Scientist: The target is a beta-ketoacyl synthase-like N-terminal domain-containing protein from Burkholderiaceae.

Target sequence: MTPLFVDAVEMLGPGVRDWAQGAALLREPCDGALGDLPSGEPSMLAPNERRRTTTAIRLALRVTEQLAARAPLDVSLIASVFTSSAGDLHVTDRVCMALGQPGAPVSPIHFHNIVHNATAGYWSIGAHAQAGSVSLSAGEASFAAGLLEALSIVVSEQAPVLLVSYEQPAPAIIDRHLPICAPFATAMLVSGRALGARGWALNVERIPGCPASRMTHPAWEDLRAGNAAARALPLLECMATDRRERIFLDAGGAASVAVDIAPIGRA

Starting nanobody, numbered sequentially: QVQLVESGGGLVQPGGSLRLSCAASRSLSDFVRMGWYRQAPGKERESVASHLYGGSTNYADSVKGRFTISRDNAKNTVYLQMNSLKPEDTAVYYCTTLDIRPLRDSWGQGTQVTVSS

Folding the sequences together gives this model.
């Protein structure tokens, strides 16, 4: 059994601009509601390229850029996994409105692949990244699926992997039929051997289904439940608190992903 | 469960050397981290040196260049070579391991190192 290591982590979310702030709030939750996503734009894209991106793409690139600035290696040189529940719903909405003429069929799988691959493409352009990228979606289980894919790549290629999970709320017309959720993204540098004195060891395994781990603070739990990328929050809380724990993630169907986590050093 | 047995502690003069040993009851390849913590009187336990899965080693700033962690896989033994010892190194030294599945710490009973003239 090969362990995984998380050697760097970043997050963006409601009231959270970076990992340092997010970790502090996970250790010492405030009594009030979570704030808004702090403003910002990824700096890696030229203005004409940035104008062609969507809010979801920019969210993923922001968290990736922040991770890259703190990582102990050049993340543009390693394989990447980008995961989101359904890709960019703003692009989906625009395409559906543009194709609102009768008889314009679009396969759900084909359409999904088009919008989902755009984020990896802009990463390649903005960072001049030439290493392979994987884009995947598994609905509510997209973070767990991304973690398993990262494990598979680490084992097969014996090399570190950039894992990025992101979720932008649906456009207003779609959102009226879904729970209100805030944007959330997290990025992790994942390896098969620890890259430094800091970080966390993970044992990741697929198991028969069991209840997913929840957050104890209600506002964090609402975010976890309402955002597929935020399903990472129980794991992120363990990282923020340096707690040794076994957590459970929904993996779709009758399966779960169990993650044992422990810190490997001192901050 | 793993048993960890430390040896090699004792009294030494400032500037001297000691080599601590920790014999594990299982293969060292079973551990994500193996290493040494110490606890001085009236202080919290602190990490001294660690050997991580994949070969990386880490040291506390206060011991870098003076202490070396190593291992002998055939003997299931981890060593801490301590050179240029200072009175501030006086502590109980604990061997620790972090298991891979489940991720779980194990600790030895500790060995006393005293640096005094």
């Amino acid at each position: 059994m090969t362990p995984l290591f998380v050697d760097a982590v970043e997050m963006l979310g409601p009231g959270v601009r970076d990992w340092a702030q997010g970790a502090a709030l996970l250790r010492e939750p405030c009594d009030g509601a979570l704030g808004d996503l702090p403003s910002g734009e990824p700096s890696m894209l030229a203005p004409n390229e940035r104008r062609r991106t969507t809010t979801a793409i920019r969210l993923a690139l922001r968290v990736t850029e922040q991770l890259a600035a703190r990582a102990p290696l050049d993340v543009s040189l390693i394989a990447s996994v980008f995961t989101s529940s359904a890709g960019d719903l703003h692009v989906t909405d625009r395409v559906c409105m543009a194709l609102g003429q009768p008889g314009a069929p679009v396969s759900p799988i084909h359409f999904h692949n088009i919008v989902h691959n755009a984020t990896a493409g802009y990463w390649s352009i903005g960072a001049h990244a030439q290493a392979g990228s994987v884009s995947l979606s598994a609905g509510e289980a997209s973070f767990a699926a991304g973690l398993l894919e990262a494990l598979s790549i680490v084992v097969s290629e014996q090399a570190p992997v950039l894992l990025v999970s992101y979720e932008q709320p649906a456009p207003a017309i779609i959102d009226r039929h879904l729970p209100i959720c805030a944007p959330f993204a997290t990025a992790m540098l994942v390896s098969g051997r620890a890259l430094g004195a800091r970080g966390w060891a993970l044992n990741v395994e697929r198991i028969p289904g069991c209840p997913a781990s929840r957050m104890t603070h209600p506002a964090w739990e609402d975010l976890r439940a309402g955002n597929a990328a935020a399903r990472a929050l129980p794991l992120l809380e363990c990282m923020a608190t340096d707690r040794r724990e076994r957590i459970f993630l929904d993996a779709g169907g009758a399966a779960s992903v169990a993650v044992d986590i422990a810190p490997i050093g001192r901050a | 469960q793993v048993q960890l047995v430390e040896s090699g502690g004792g009294l030494v003069q400032p500037g001297g050397s000691l080599r601590l040993s920790c014999a594990a009851s299982r293969s060292l390849s079973d551990f994500v981290r193996m290493g040494w913590y110490r606890q001085a009187p009236g202080k919290e336990r602190e990490s001294v040196a660690s050997h991580l899965y994949g070969g990386s080693t880490n040291y506390a700033d206060s011991v870098k260049g003076r202490f070396t962690i190593s291992r002998d896989n055939a003997k299931n033994t981890v060593y801490l070579q301590m050179n240029s010892l200072k009175p501030e190194d006086t502590a109980v030294y604990y061997c620790t391991t972090l298991d891979i599945r489940p991720l779980r710490d194990s600790w030895g009973q500790g060995t006393q190192v005293t640096v005094s003239s």

Colleague: Every structure and binding effect we discuss is computed, not measured.

Scientist: The first round is L103P, in the binder's CDR3. What happens?

Colleague: Predicted affinity falls. L103 lies against the target's A201, L202 and D260 through A262, whereas the proline variant cannot be placed reliably. Proline has less reach and constrains the backbone, which may spoil that fit.

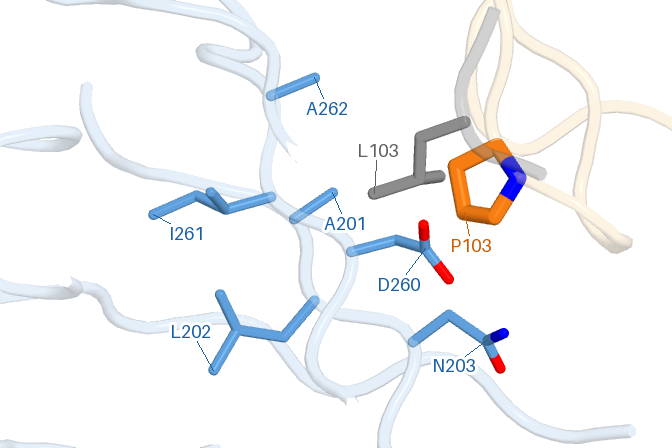
L103P overlaid on the earlier pose near target A201, L202 and D260 to A262, with the old side chain gray, the new one orange and target residues blue. In every panel, a dashed line is a polar contact in that particular model; the description keeps to bonds found in a majority of the models.

Scientist: And D105Y, further along that loop?

Colleague: The predicted effect is negative. D105 forms a salt bridge with the target's R244, which an uncharged tyrosine cannot do. That may matter in this design, but the variant's pose is too uncertain to tell.

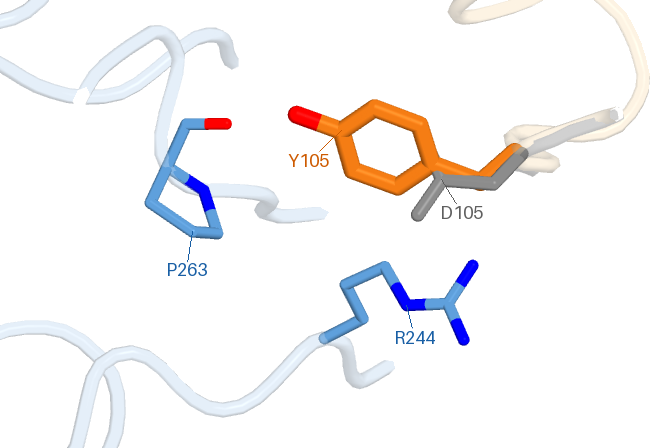
D105Y overlaid on the earlier pose, beside target R244 and P263.

Scientist: What about I100H, also in CDR3?

Colleague: Predicted affinity rises, making this the incumbent. Isoleucine touches the target's P3. Histidine keeps that contact, reaches M1 and hydrogen-bonds to N203 through both backbone and side chain. A ring that can pack and also make polar bonds seems suited to this spot. Elsewhere, the binder's R33, L52 and G54 gain contacts with target I264, G196 and R193, respectively.

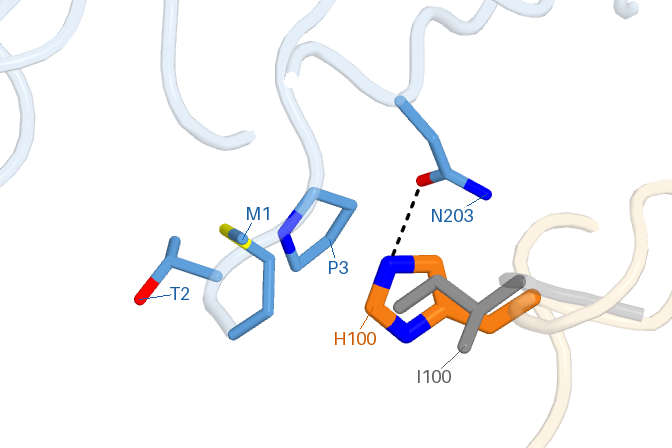
I100H with target M1, T2, P3 and N203.

Scientist: With H100 in place, how does L52I fare in CDR2?

Colleague: It lowers predicted affinity. L52 nestles against the target's A194, G196 and I264, and no dependable pose emerges with isoleucine. Both are hydrophobic, so I suspect shape: isoleucine branches closer to the backbone.

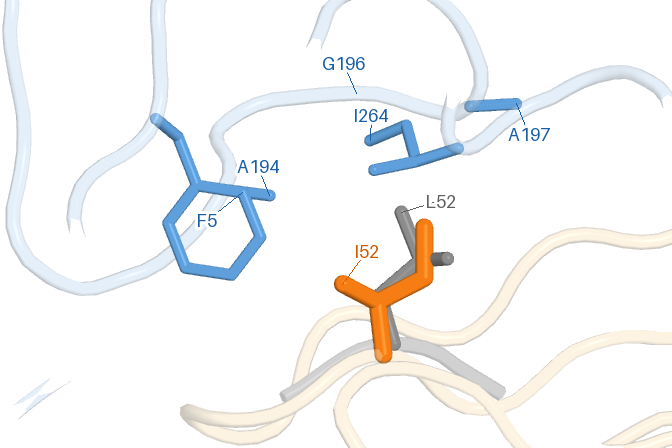
L52I among target F5, A194, G196, A197 and I264.

Scientist: What does R101H do in CDR3?

Colleague: Predicted affinity falls sharply. R101 rests on the target's N203, and the shorter, stiffer histidine may be unable to do likewise, though its placement is unresolved. Arginine's salt bridge to target E205 in the starting design is already absent from the incumbent, so losing it is not the explanation.

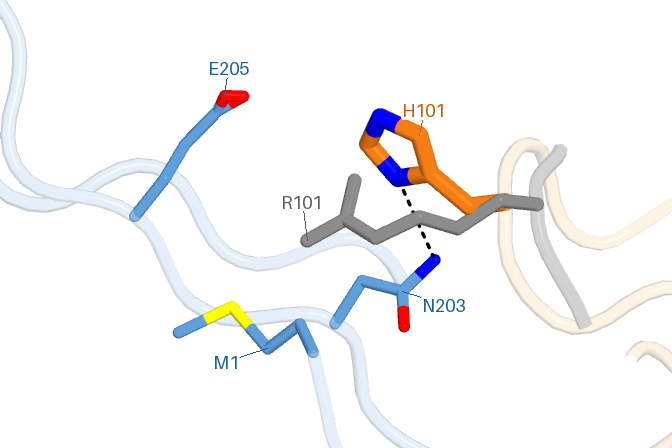
R101H near target M1, N203 and E205.

Scientist: Back at binder position 105, what about D105F?

Colleague: The predicted effect is strongly negative. Aspartate now pairs with the target's R244 and touches A267. Phenylalanine offers neither charge nor side-chain hydrogen bonding, and the modelled complex is unreliable.

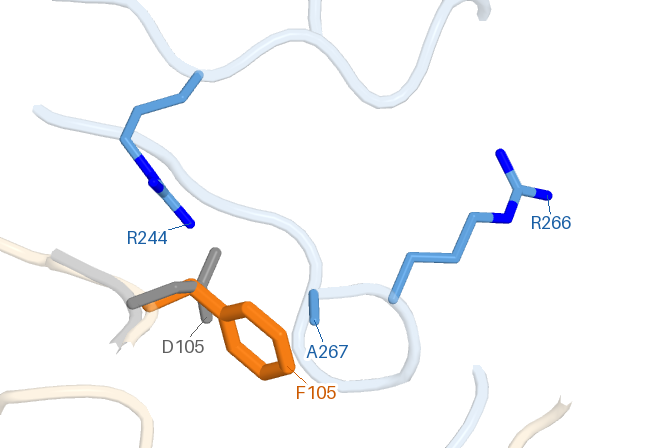
D105F overlaid on the earlier pose, near target R244, R266 and A267.

Scientist: And a small polar residue there, D105S?

Colleague: Again predicted affinity drops steeply, with no trustworthy pose. Since serine is small, bulk alone cannot account for these losses. The missing charge opposite the target's R244 is a plausible shared cause in this setting.

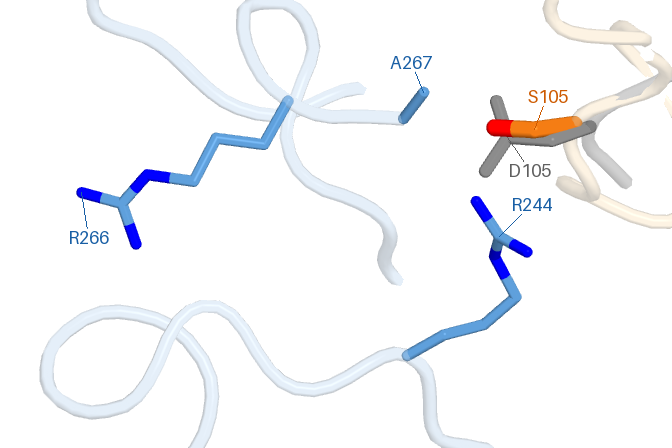
D105S overlaid on the earlier pose, near target R244, R266 and A267.

Scientist: How does L98Y do, near the start of CDR3?

Colleague: It brings a large fall in predicted affinity. L98 sits against the target's A262. A longer, rigid phenol ring might crowd that strand, but without a credible pose this remains a guess.

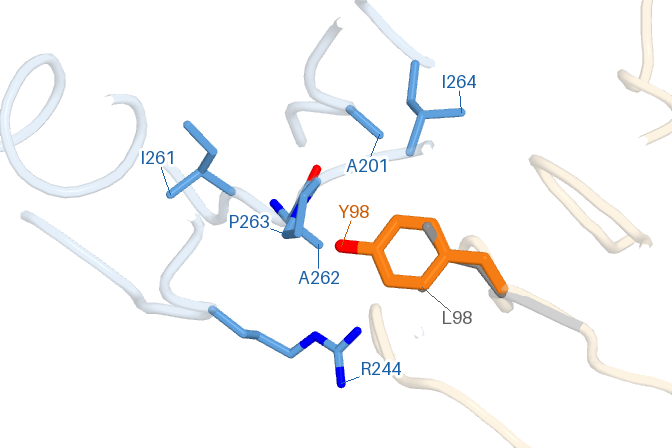
L98Y overlaid on the earlier pose, by target A201, R244 and I261 to I264.

Scientist: What about the conservative substitution L103I?

Colleague: Its predicted effect is strongly negative too. Leucine spans the target's A201, N203 and D260 through A262, while the isomer leaves the binder's position uncertain. Taken with proline, this suggests the site needs leucine's particular shape as well as its hydrophobicity.

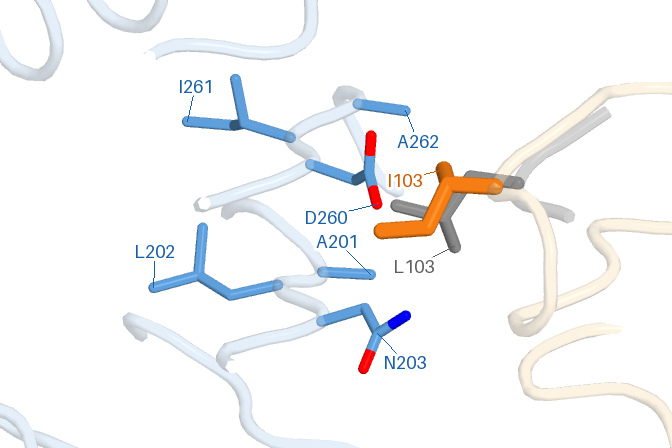
L103I with target A201 to N203 and D260 to A262.

Scientist: In CDR1, what comes of the charge reversal R33E?

Colleague: Predicted affinity rises, and E33 joins H100 in the incumbent. Arginine lies against the target's I264 and hydrogen-bonds to its backbone. Glutamate keeps the packing but bonds to the backbone of G265 instead. Negative charge may suit a tail that includes R266, although E33 makes no salt bridge.

The surroundings shift too. The binder's Y37 loses its contacts with target G265 and A267, while binder S47, L52 and Y53 pick up A267, G265 and R193, respectively. The gain may partly reflect that rearrangement.

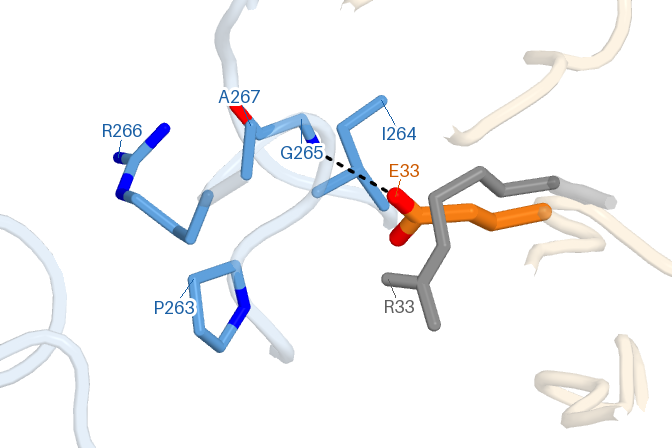
R33E beside the target's tail, P263 to A267.

Scientist: Then what happens with E33N?

Colleague: Predicted affinity falls a long way. Asparagine is shorter and neutral, so it may miss both the packing on target I264 and the bond to G265. The prediction settles on no clear arrangement to confirm that.

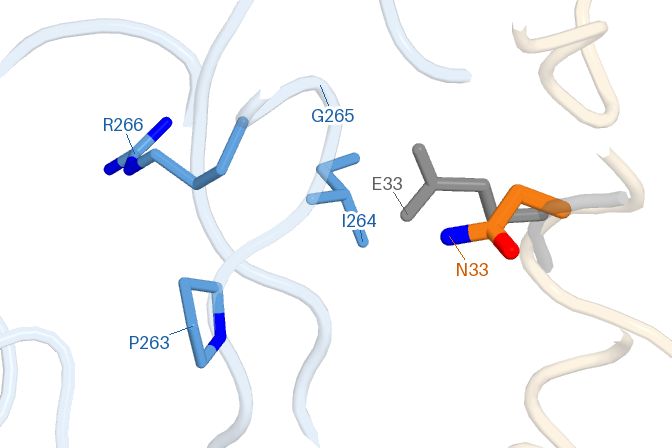
E33N overlaid on the earlier pose, beside target P263 to R266.

Scientist: How about Y53W in CDR2?

Colleague: The predicted effect is negative. Like tyrosine, tryptophan lies against the target's P3, F5 and R193 and keeps a main-chain hydrogen bond with A194. It even adds a bond to the backbone of G192, so the contacts don't explain the loss.

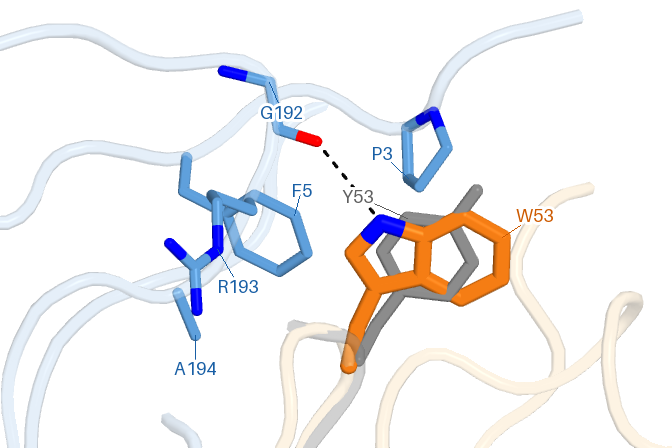
Y53W with target P3, F5 and G192 to A194.

Scientist: And S56V, in the same loop?

Colleague: Here the predicted effect is positive, so the incumbent now carries H100, E33 and V56. Serine hydrogen-bonds to the backbone of target G196, whereas valine gives that up and leans on L195. An exposed hydrogen bond competes with water, so covering a leucine may be worth more.

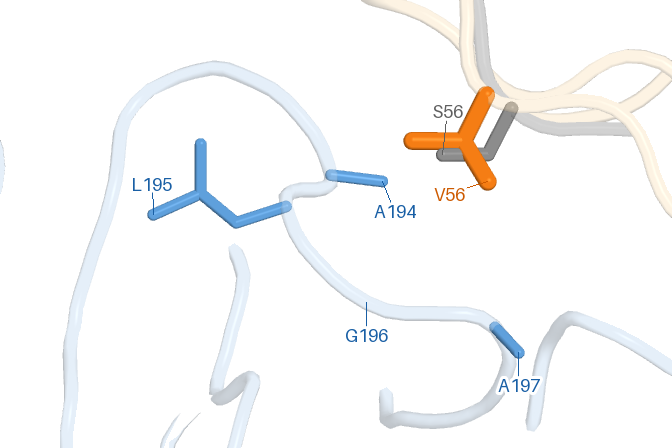
S56V beside target A194 to A197.

Scientist: What does Y53S do to that design?

Colleague: It cuts predicted affinity severely. Tyrosine's ring covers the target's P3, F5 and R193, and serine is probably too small to replace that surface. The variant has no convincing pose.

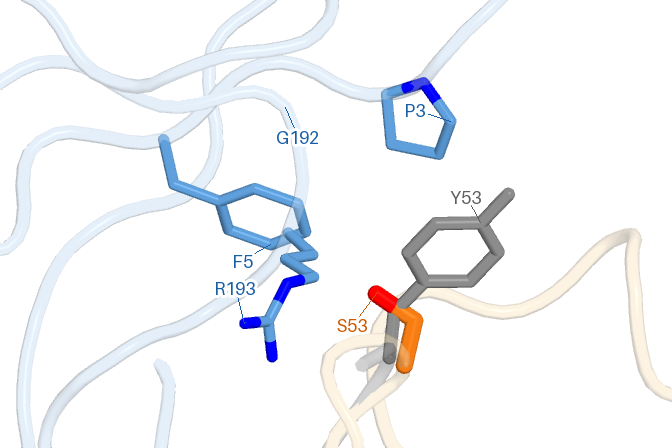
Y53S overlaid on the earlier pose, near target P3, F5, G192 and R193.

Scientist: What about D105Y again, on the present incumbent?

Colleague: Predicted affinity is essentially unchanged, and the incumbent keeps D105. Aspartate now forms salt bridges with the target's R244 and R266. Tyrosine trades them for a hydrogen bond to the backbone of P263, and the binder's S47 loses its bond to the R266 backbone.

So the charge is not always essential. The new bond may compensate, or the substitutions gained since round two may hold the binder well enough to tolerate the swap.

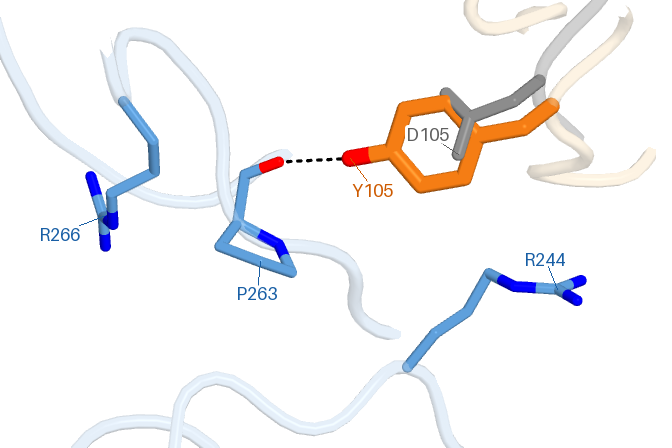
D105Y with target R244, P263 and R266.

Scientist: And an acidic residue in CDR2, Y53E?

Colleague: The predicted effect is heavily negative. Glutamate forms a salt bridge with the target's R193 but gives up the packing on P3 and F5 and the main-chain bond with A194. The binder's V32, L52 and G54 also lose contacts, while V56, N58 and L98 gain others. An ion pair apparently cannot replace the ring.

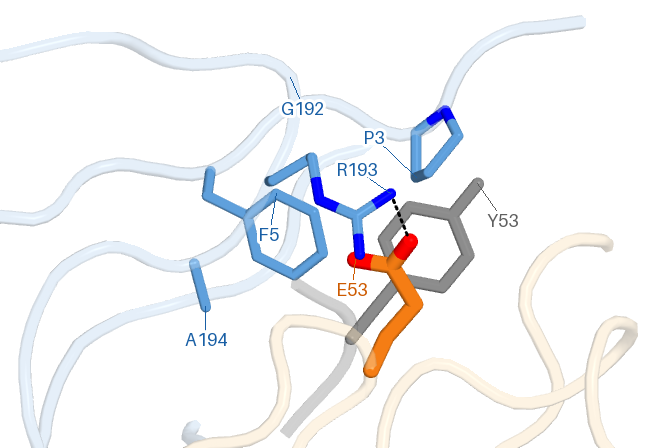
Y53E near target P3, F5 and G192 to A194.

Scientist: What happens with E33K in CDR1?

Colleague: Predicted affinity plunges, and the pose becomes doubtful. Glutamate touches the target's I264 and bonds to the G265 backbone, whereas lysine cannot accept a hydrogen bond and brings positive charge near R266. With arginine and asparagine also behind glutamate, negative charge, reach or both probably matter.

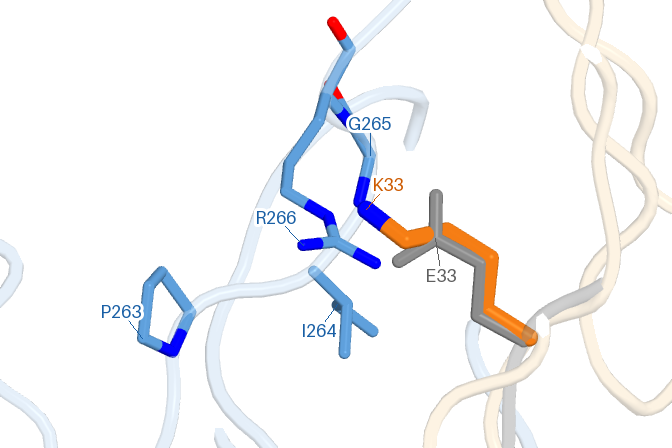
E33K overlaid on the earlier pose, beside target P263 to R266.

Scientist: Which design comes out best overall?

Colleague: The one combining I100H, R33E and S56V. Its predicted affinity is far above the starting design's, though the modelled interface carries only moderate confidence.

Its sequence: QVQLVESGGGLVQPGGSLRLSCAASRSLSDFVEMGWYRQAPGKERESVASHLYGGVTNYADSVKGRFTISRDNAKNTVYLQMNSLKPEDTAVYYCTTLDHRPLRDSWGQGTQVTVSS

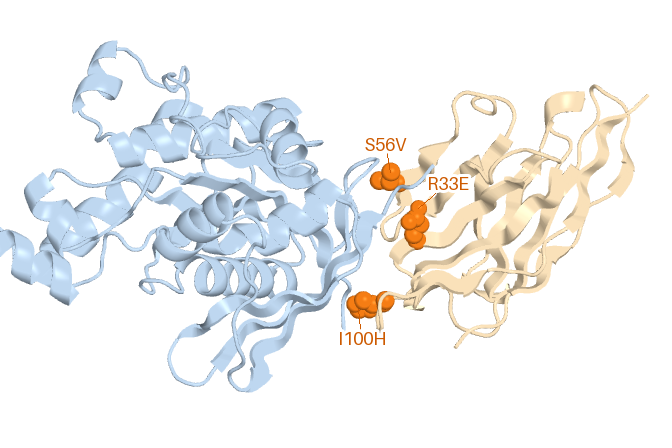
The final complex, with the target pale blue, the binder pale orange and the side chains that differ from the start as orange spheres.

Scientist: So what does this target want from a binder?

Colleague: The predictions favor closely fitted packing with well-placed hydrogen bonds. The target's P3 and F5 are covered by the binder's V32 and Y53, with tyrosine preferred over tryptophan, serine or glutamate. Leucine suits binder position 103, against the target's A201 and D260 through A262, and position 52, against A194 and I264. A small hydrophobic V56 suits target L195.

For polar contacts, they favor the binder's H100 between target M1, P3 and N203, the long R101 alongside it, and glutamate at 33 facing the G265 backbone. Aspartate at binder position 105 pairs with target R244 and R266, although tyrosine does about as well in the best design.

They argue against swapping leucine for isoleucine at binder positions 52 and 103, and against proline at 103, tyrosine at 98, histidine at 101, or a basic or short neutral residue at 33. Nor do they favor giving up the ring at 53 for a salt bridge.